# Nanobody design against an Oxalobacteraceae histidine kinase

The target is an Oxalobacteraceae histidine kinase, possibly a single domain of it: MRKMKSLFAMLGLMAVFSCATAADRGSADDAVALVKKGISLMQKSGKDNLIQEVNGKNPQVLDRDLYLSVWDLKANVLAHGANARMVGKDIIDLKDADGKAFMKEIVTKAASSNSGWVDYKWVDPISKEIQPKSAYFEKVNDTIVSSGYYKAK

The starting nanobody, numbered sequentially along the chain: QVQLQESGGGLVQAGGSLRLSCAASGRTISAYDVGWFRQAPGKEREFVAAIMAMISFTNYADSVKGRFTISRDNAKNTVYLQMNSLKPEDTAVYYCAADSWSGPPGEYDYWGQGTQVTVSS

Here is the predicted structure of the unmutated complex.
Amino acid sequence: MRKMKSLFAMLGLMAVFSCATAADRGSADDAVALVKKGISLMQKSGKDNLIQEVNGKNPQVLDRDLYLSVWDLKANVLAHGANARMVGKDIIDLKDADGKAFMKEIVTKAASSNSGWVDYKWVDPISKEIQPKSAYFEKVNDTIVSSGYYKAK
Amino acid sequence: QVQLQESGGGLVQAGGSLRLSCAASGRTISAYDVGWFRQAPGKEREFVAAIMAMISFTNYADSVKGRFTISRDNAKNTVYLQMNSLKPEDTAVYYCAADSWSGPPGEYDYWGQGTQVTVSS
Repeated sequence: MRKMKSLFAMLGLMAVFSCATAADRGSADDAVALVKKGISLMQKSGKDNLIQEVNGKNPQVLDRDLYLSVWDLKANVLAHGANARMVGKDIIDLKDADGKAFMKEIVTKAASSNSGWVDYKWVDPISKEIQPKSAYFEKVNDTIVSSGYYKAK
Repeated sequence: QVQLQESGGGLVQAGGSLRLSCAASGRTISAYDVGWFRQAPGKEREFVAAIMAMISFTNYADSVKGRFTISRDNAKNTVYLQMNSLKPEDTAVYYCAADSWSGPPGEYDYWGQGTQVTVSS
């Protein structure tokens, strides 16, 4: 079902407390849109700028519970919108809670298809629990940009 | 809300070992980055070690590398700090803390009450 917090501008003359609530969670389409936005920023202003925006949690690269991850083609973490301690880690051998080597899958798919989806389990920023996540990724040159939505709820 | 409780502190002779425990309740501890911090009298609180959410990546302060090991036991919902080759300079109150990722990177938003470690010569 829907639980909404008010994020919208008001209609009419009345003040801030007449706002409609919005969903806390991004959808699959929202995840793709956020990746495309990150790629657009990278193409417009360079890879170092995208990394800086993501690691700094700039709102323009966040959307509700969605955040960006940026990797090189060897699965080194260049940016992580939810946890800066990931930056600089080589995660090619990382396994999720079910033992899935999801980074190997992402790197392999990115090499053959440039983009795709991968399912794995990860910490959910809303529930603070490990939840199933579906992540969209897209390779541009030597860089992979990804965002995922959580299937919990 | 995650609640954290440290235990395992005490008095130990230099060169000895202690294992601190950080037991979590209310939430699954592996969903959080968990860190150990310490504060000696008259000094600022300092980072000791951390273990990342979901994965076994760990980070250590230079002063404890090779002597301290952080680990996580998901079945017991507990994070440990194994402290070996203890020195008098390790004397401090040790705190565990959890980062829920709701604030700036590296800001821990849940804290335990601390456990005293005293290393005598």

All structures and binding changes here are computational predictions, not measurements.

1. G106S, in CDR3, gives predicted binding on par with that of the parent sequence. Glycine and serine both only graze target R85, and a new hydrogen bond from binder N59 to target K89 brings no evident benefit. The change is not kept.

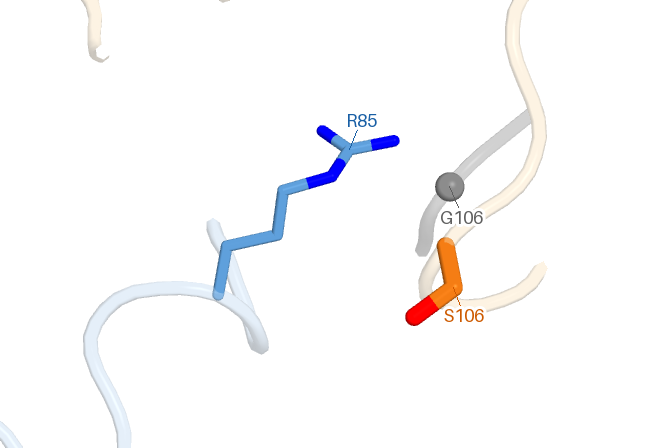
G106S beside target R85, with the old side chain in gray, the new one in orange and target residues in blue. Only one of the repeated predictions is pictured each time, with dashes for its possible hydrogen bonds; some don't hold up in repeat predictions, and the text doesn't count them.

2. The binding prediction for M54I/I55A/S100G is a loss. In the parent sequence, CDR2's M54 rests against target W122, V123 and I130, and I55 against target L94 and W122, while the backbone of CDR3's S100 hydrogen-bonds to target K128. The variant cannot be placed reliably on the target. Reduced hydrophobic contact is a plausible cause, but no single change can be blamed.

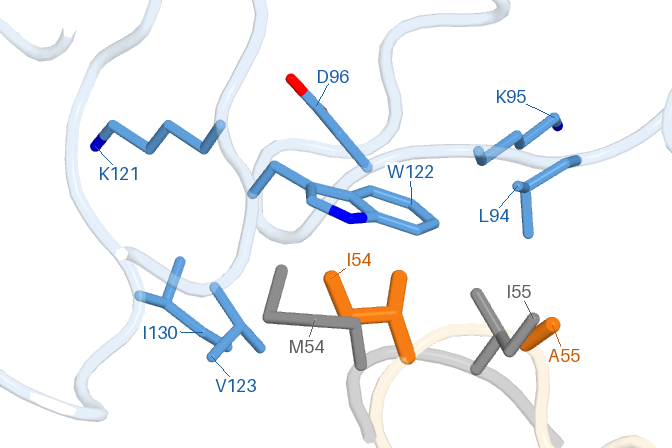
M54I/I55A among target residues including L94, W122, V123 and I130.

3. The modelled interaction suffers with T28Y. This CDR1 threonine hydrogen-bonds to target E129. Tyrosine carries its hydroxyl much farther out and may be unable to keep that bond, though there is no dependable structure to check.

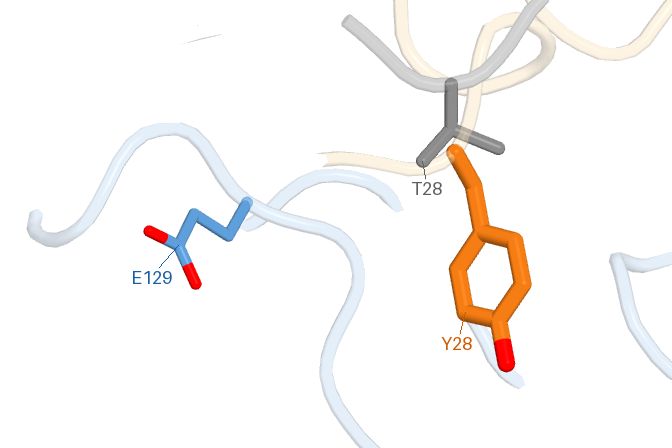
T28Y beside target E129.

4. After R27W/D33Y/G106W, predicted affinity is lower. Binder R27 and G106 make only marginal contacts, whereas D33 in CDR1 forms a salt bridge with target R85 and a hydrogen bond with target N83. The variant's binding mode is uncertain, so either the missing acid or the added aromatic bulk could be responsible.

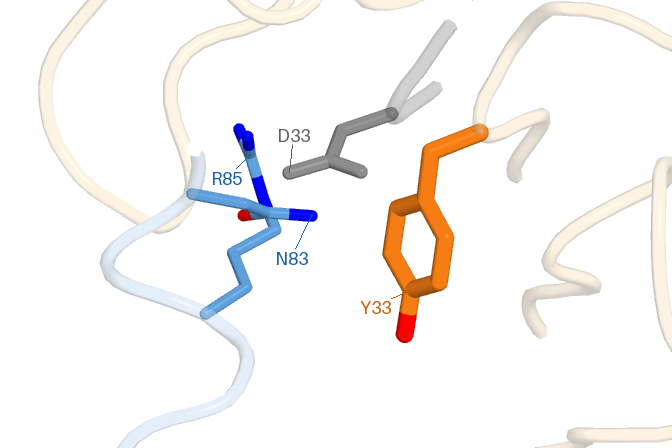
D33Y with target N83 and R85.

5. D33I reduces computed affinity for the target. Isoleucine can provide neither aspartate's salt bridge to target R85 nor its side-chain hydrogen bond to target N83. No reliable complex emerges, but the result suggests that a hydrophobic residue is a poor match for this polar spot.

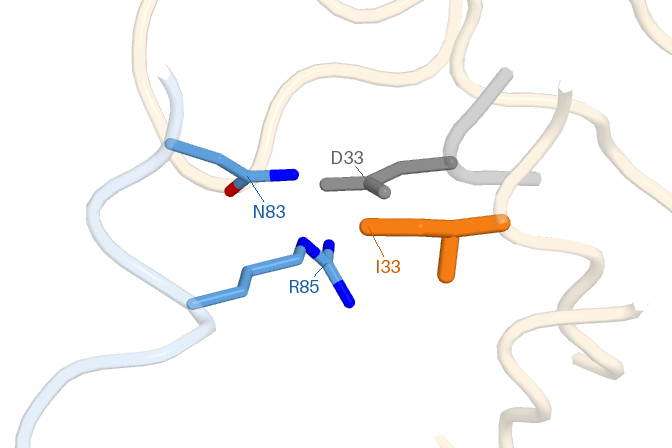
D33I with target N83 and R85.

6. Given Y108T, the binder is expected to bind worse. The CDR3 tyrosine hydrogen-bonds to target R85, and threonine is probably too short to do the same, although the variant's placement is unresolved. The starting design remains the parent sequence.

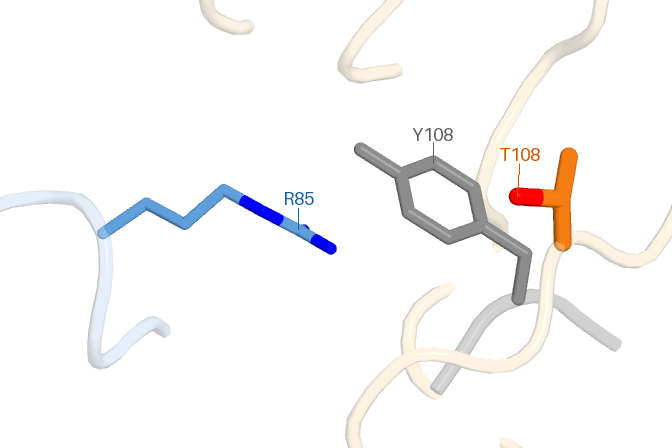
Y108T beside target R85.

7. For D99R, in CDR3, predicted binding is stronger than that of the parent sequence. A salt bridge to target R85 gives way to an arginine lying against R85, despite their like charges. The backbone of binder W101 gains hydrogen bonds to target N83 and R85, and binder I55 reaches target K89. Meanwhile, binder D33 loses its packing against R85, and binder S100 its backbone bond to target K128. The new contacts may outweigh both these losses and the repulsion. D99R is carried forward.

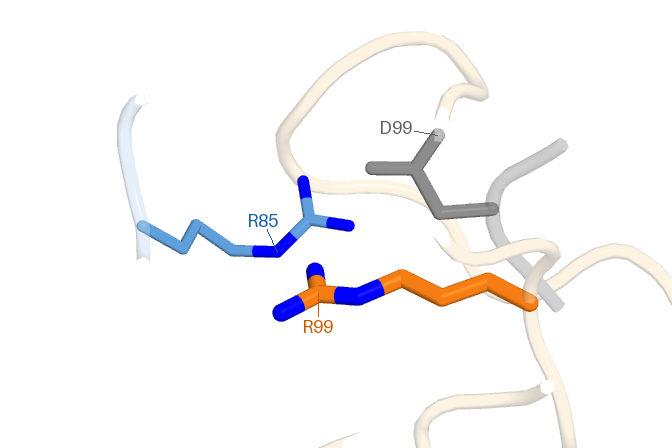
D99R beside target R85.

8. The computed result for I55Y/S100R/S102F is a large loss. Binder I55 sits against target K89 and L94, while S100 and S102 in CDR3 only brush the surface. Each replacement is larger, so crowding is possible, but the variant yields no trustworthy structure and the effects cannot be separated.

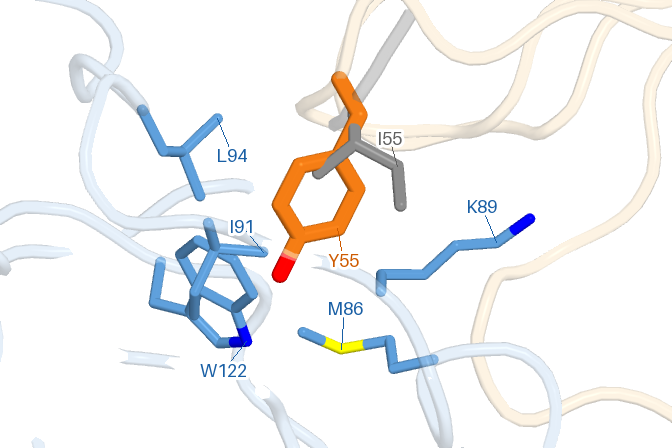
I55Y with target M86, K89, I91, L94 and W122.

9. The predicted interaction suffers badly with W101M. This CDR3 tryptophan contacts target H80, A82, N83, W122 and V123, and its backbone hydrogen-bonds to target N83 and R85. The variant has no convincing placement. A slim, flexible methionine probably cannot fill the space of the broad indole ring.

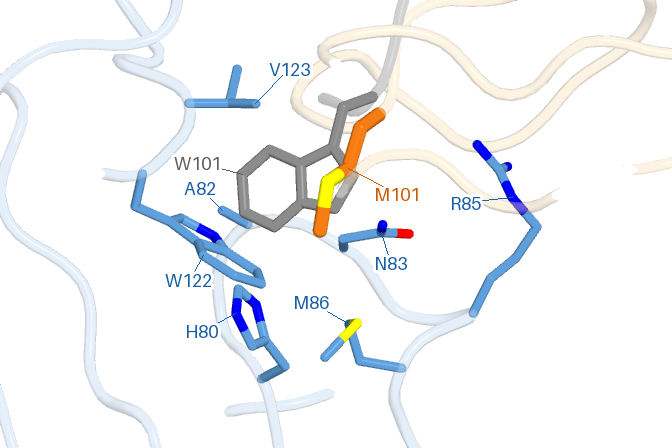
W101M among target residues including H80, A82, N83, W122 and V123.

10. After R27N, in CDR1, modelled affinity is about the same. Arginine's salt bridge with target E129 is exchanged for a hydrogen bond to the backbone of target K128, and binder I55 loses its packing against target K89. One polar contact appears to stand in for the other. R27 stays.

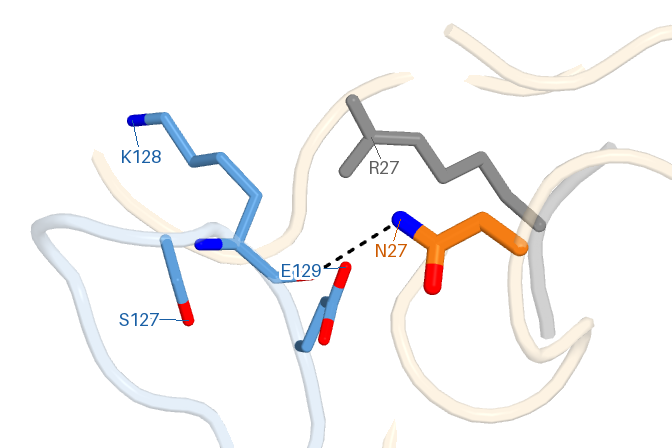
R27N with target S127, K128 and E129.

11. G103A is neutral for predicted affinity. The CDR3 glycine lies at the fringe of target R85, and the alanine variant hydrogen-bonds to that residue through its backbone. The contacts do not explain why this brings no gain, and the change is dropped.

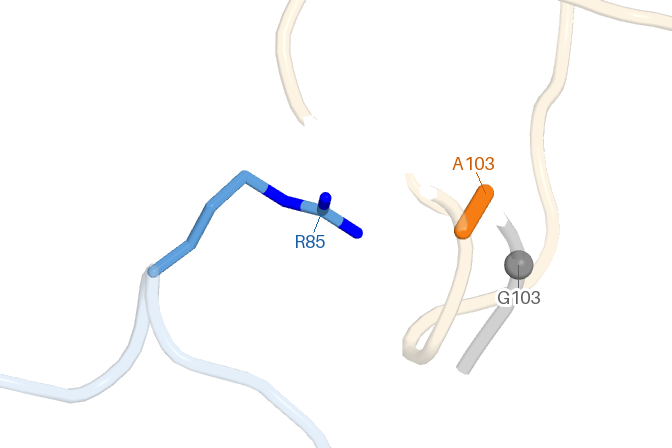
G103A beside target R85.

12. With D33N, the binder is expected to bind far worse. Asparagine nearly matches aspartate in shape but lacks the charge for the salt bridge to target R85. Although the complex cannot be modelled with confidence, this result and D33I together point to a need for negative charge here.

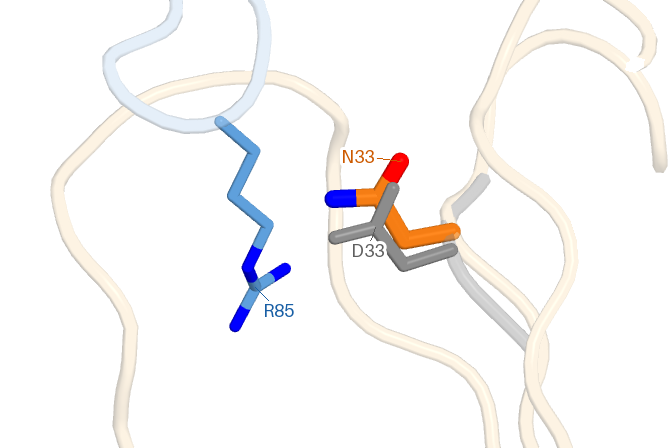
D33N beside target R85.

13. The S30L variant has much stronger predicted binding than the parent sequence. Serine at this CDR1 position scarcely reaches target I130, whereas leucine settles against both A97 and I130 of the target. Covering this nonpolar patch with a hydrophobic side chain likely explains the gain. S30L joins D99R in the parent sequence.

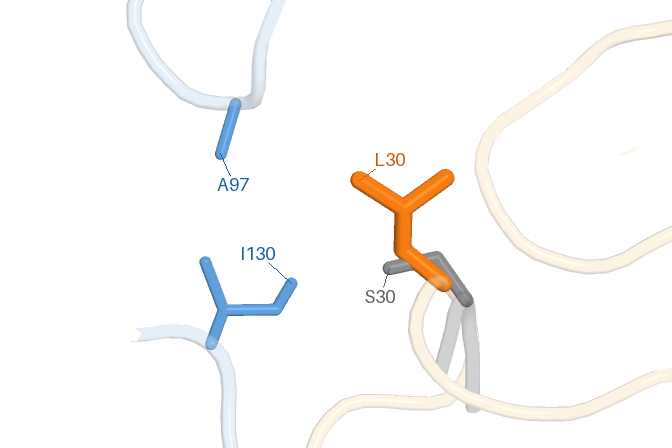
S30L with target A97 and I130.

14. The binding prediction for R27K is essentially no change. Lysine keeps the salt bridge with target E129 but lacks arginine's hydrogen bond to the backbone of target S127. As with R27N, the position seems tolerant of different polar residues. R27 is retained.

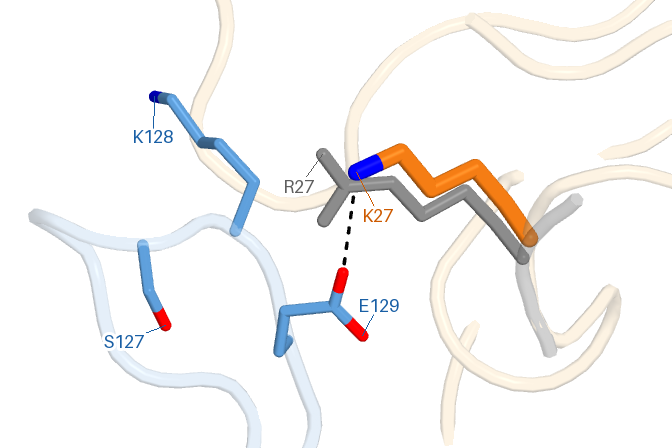
R27K with target S127, K128 and E129.

15. The computed interaction suffers greatly with L30R. Arginine still lies against target I130 and adds hydrogen bonds to the backbone of target K95 and D96, but gives up leucine's contact with target A97. Those bonds apparently do not repay the cost of putting a charged residue on a nonpolar patch. L30 stays.

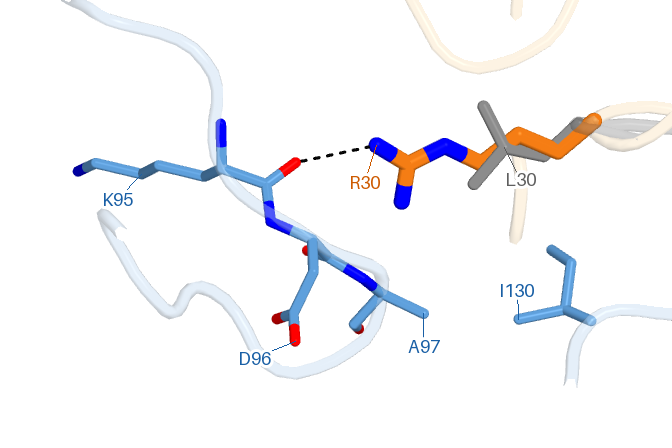
L30R with target K95, D96, A97 and I130.

16. After D33E/I55S/P105E, predicted affinity is higher. Binder E33 preserves the salt bridge to target R85, consistent with a need for an acid. In CDR2, I55's contacts with target M86, K89 and L94 shrink to a light touch of serine on L94, while position 105 in CDR3 remains peripheral. Elsewhere, binder F57 gains contact with target I91, and binder W101 with target Y67. Better seating of these aromatics may explain the gain, but no one change can be credited. All three are carried forward.

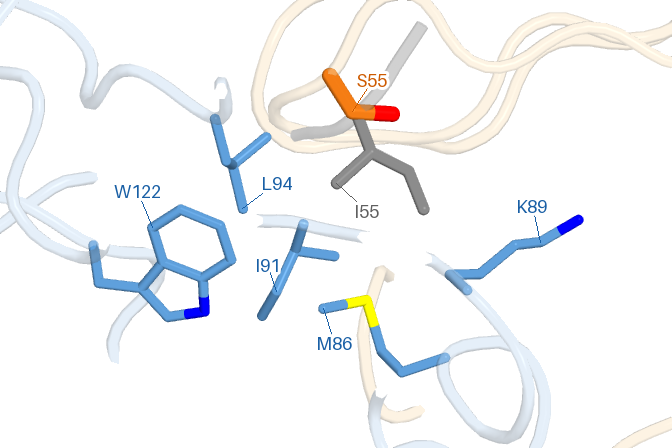
I55S with target M86, K89, I91, L94 and W122.

17. A31K sharply reduces predicted affinity and is not kept. The CDR1 alanine tucks against target V123 and I130. A long, charged lysine probably fits neither the space nor its nonpolar character, though no reliable structure is available to confirm this.

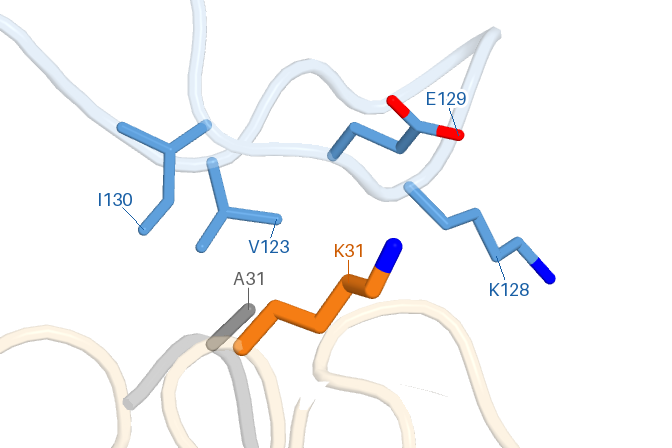
A31K with target V123, K128, E129 and I130.

The best design is S30L/D33E/I55S/D99R/P105E, predicted to bind far better than the start, with moderate confidence in its modelled interface.

Its sequence: QVQLQESGGGLVQAGGSLRLSCAASGRTILAYEVGWFRQAPGKEREFVAAIMAMSSFTNYADSVKGRFTISRDNAKNTVYLQMNSLKPEDTAVYYCAARSWSGPEGEYDYWGQGTQVTVSS

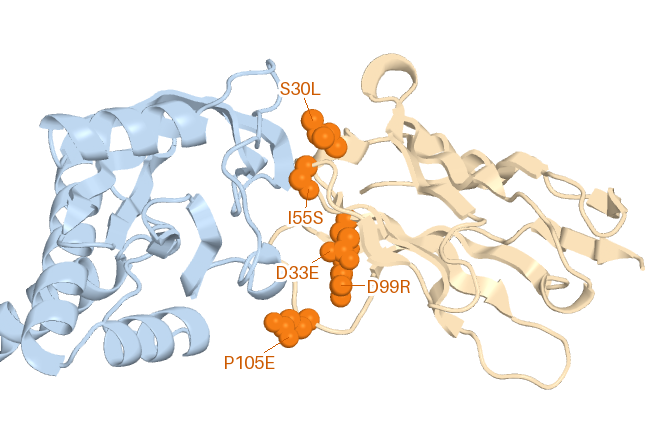
The final complex, with the target in pale blue, the binder in pale orange and side chains that differ from the start as orange spheres.

The predictions favor a binder that covers the target's nonpolar surface and pairs an acid with target R85. In CDR3, they favor the large aromatic W101, which spans target Y67, H80, A82, N83, W122 and V123. In CDR1, they favor hydrophobic L30 against target A97 and I130, small A31 against target V123 and I130, and aspartate or glutamate at 33. Charge pairing alone is an incomplete guide, since arginine does better than aspartate at binder position 99, right beside target R85. In CDR2, M52, M54 and F57 supply further nonpolar contact around target M86, W122 and I91, respectively, though none is tested alone.

Binder position 27 tolerates asparagine or lysine, and small changes at 103 and 106 make little difference. The predictions argue against removing the charge at 33, trading W101 for a slimmer side chain, placing long basic residues at 30 or 31, and changing the reach of the hydroxyl-bearing T28 and Y108.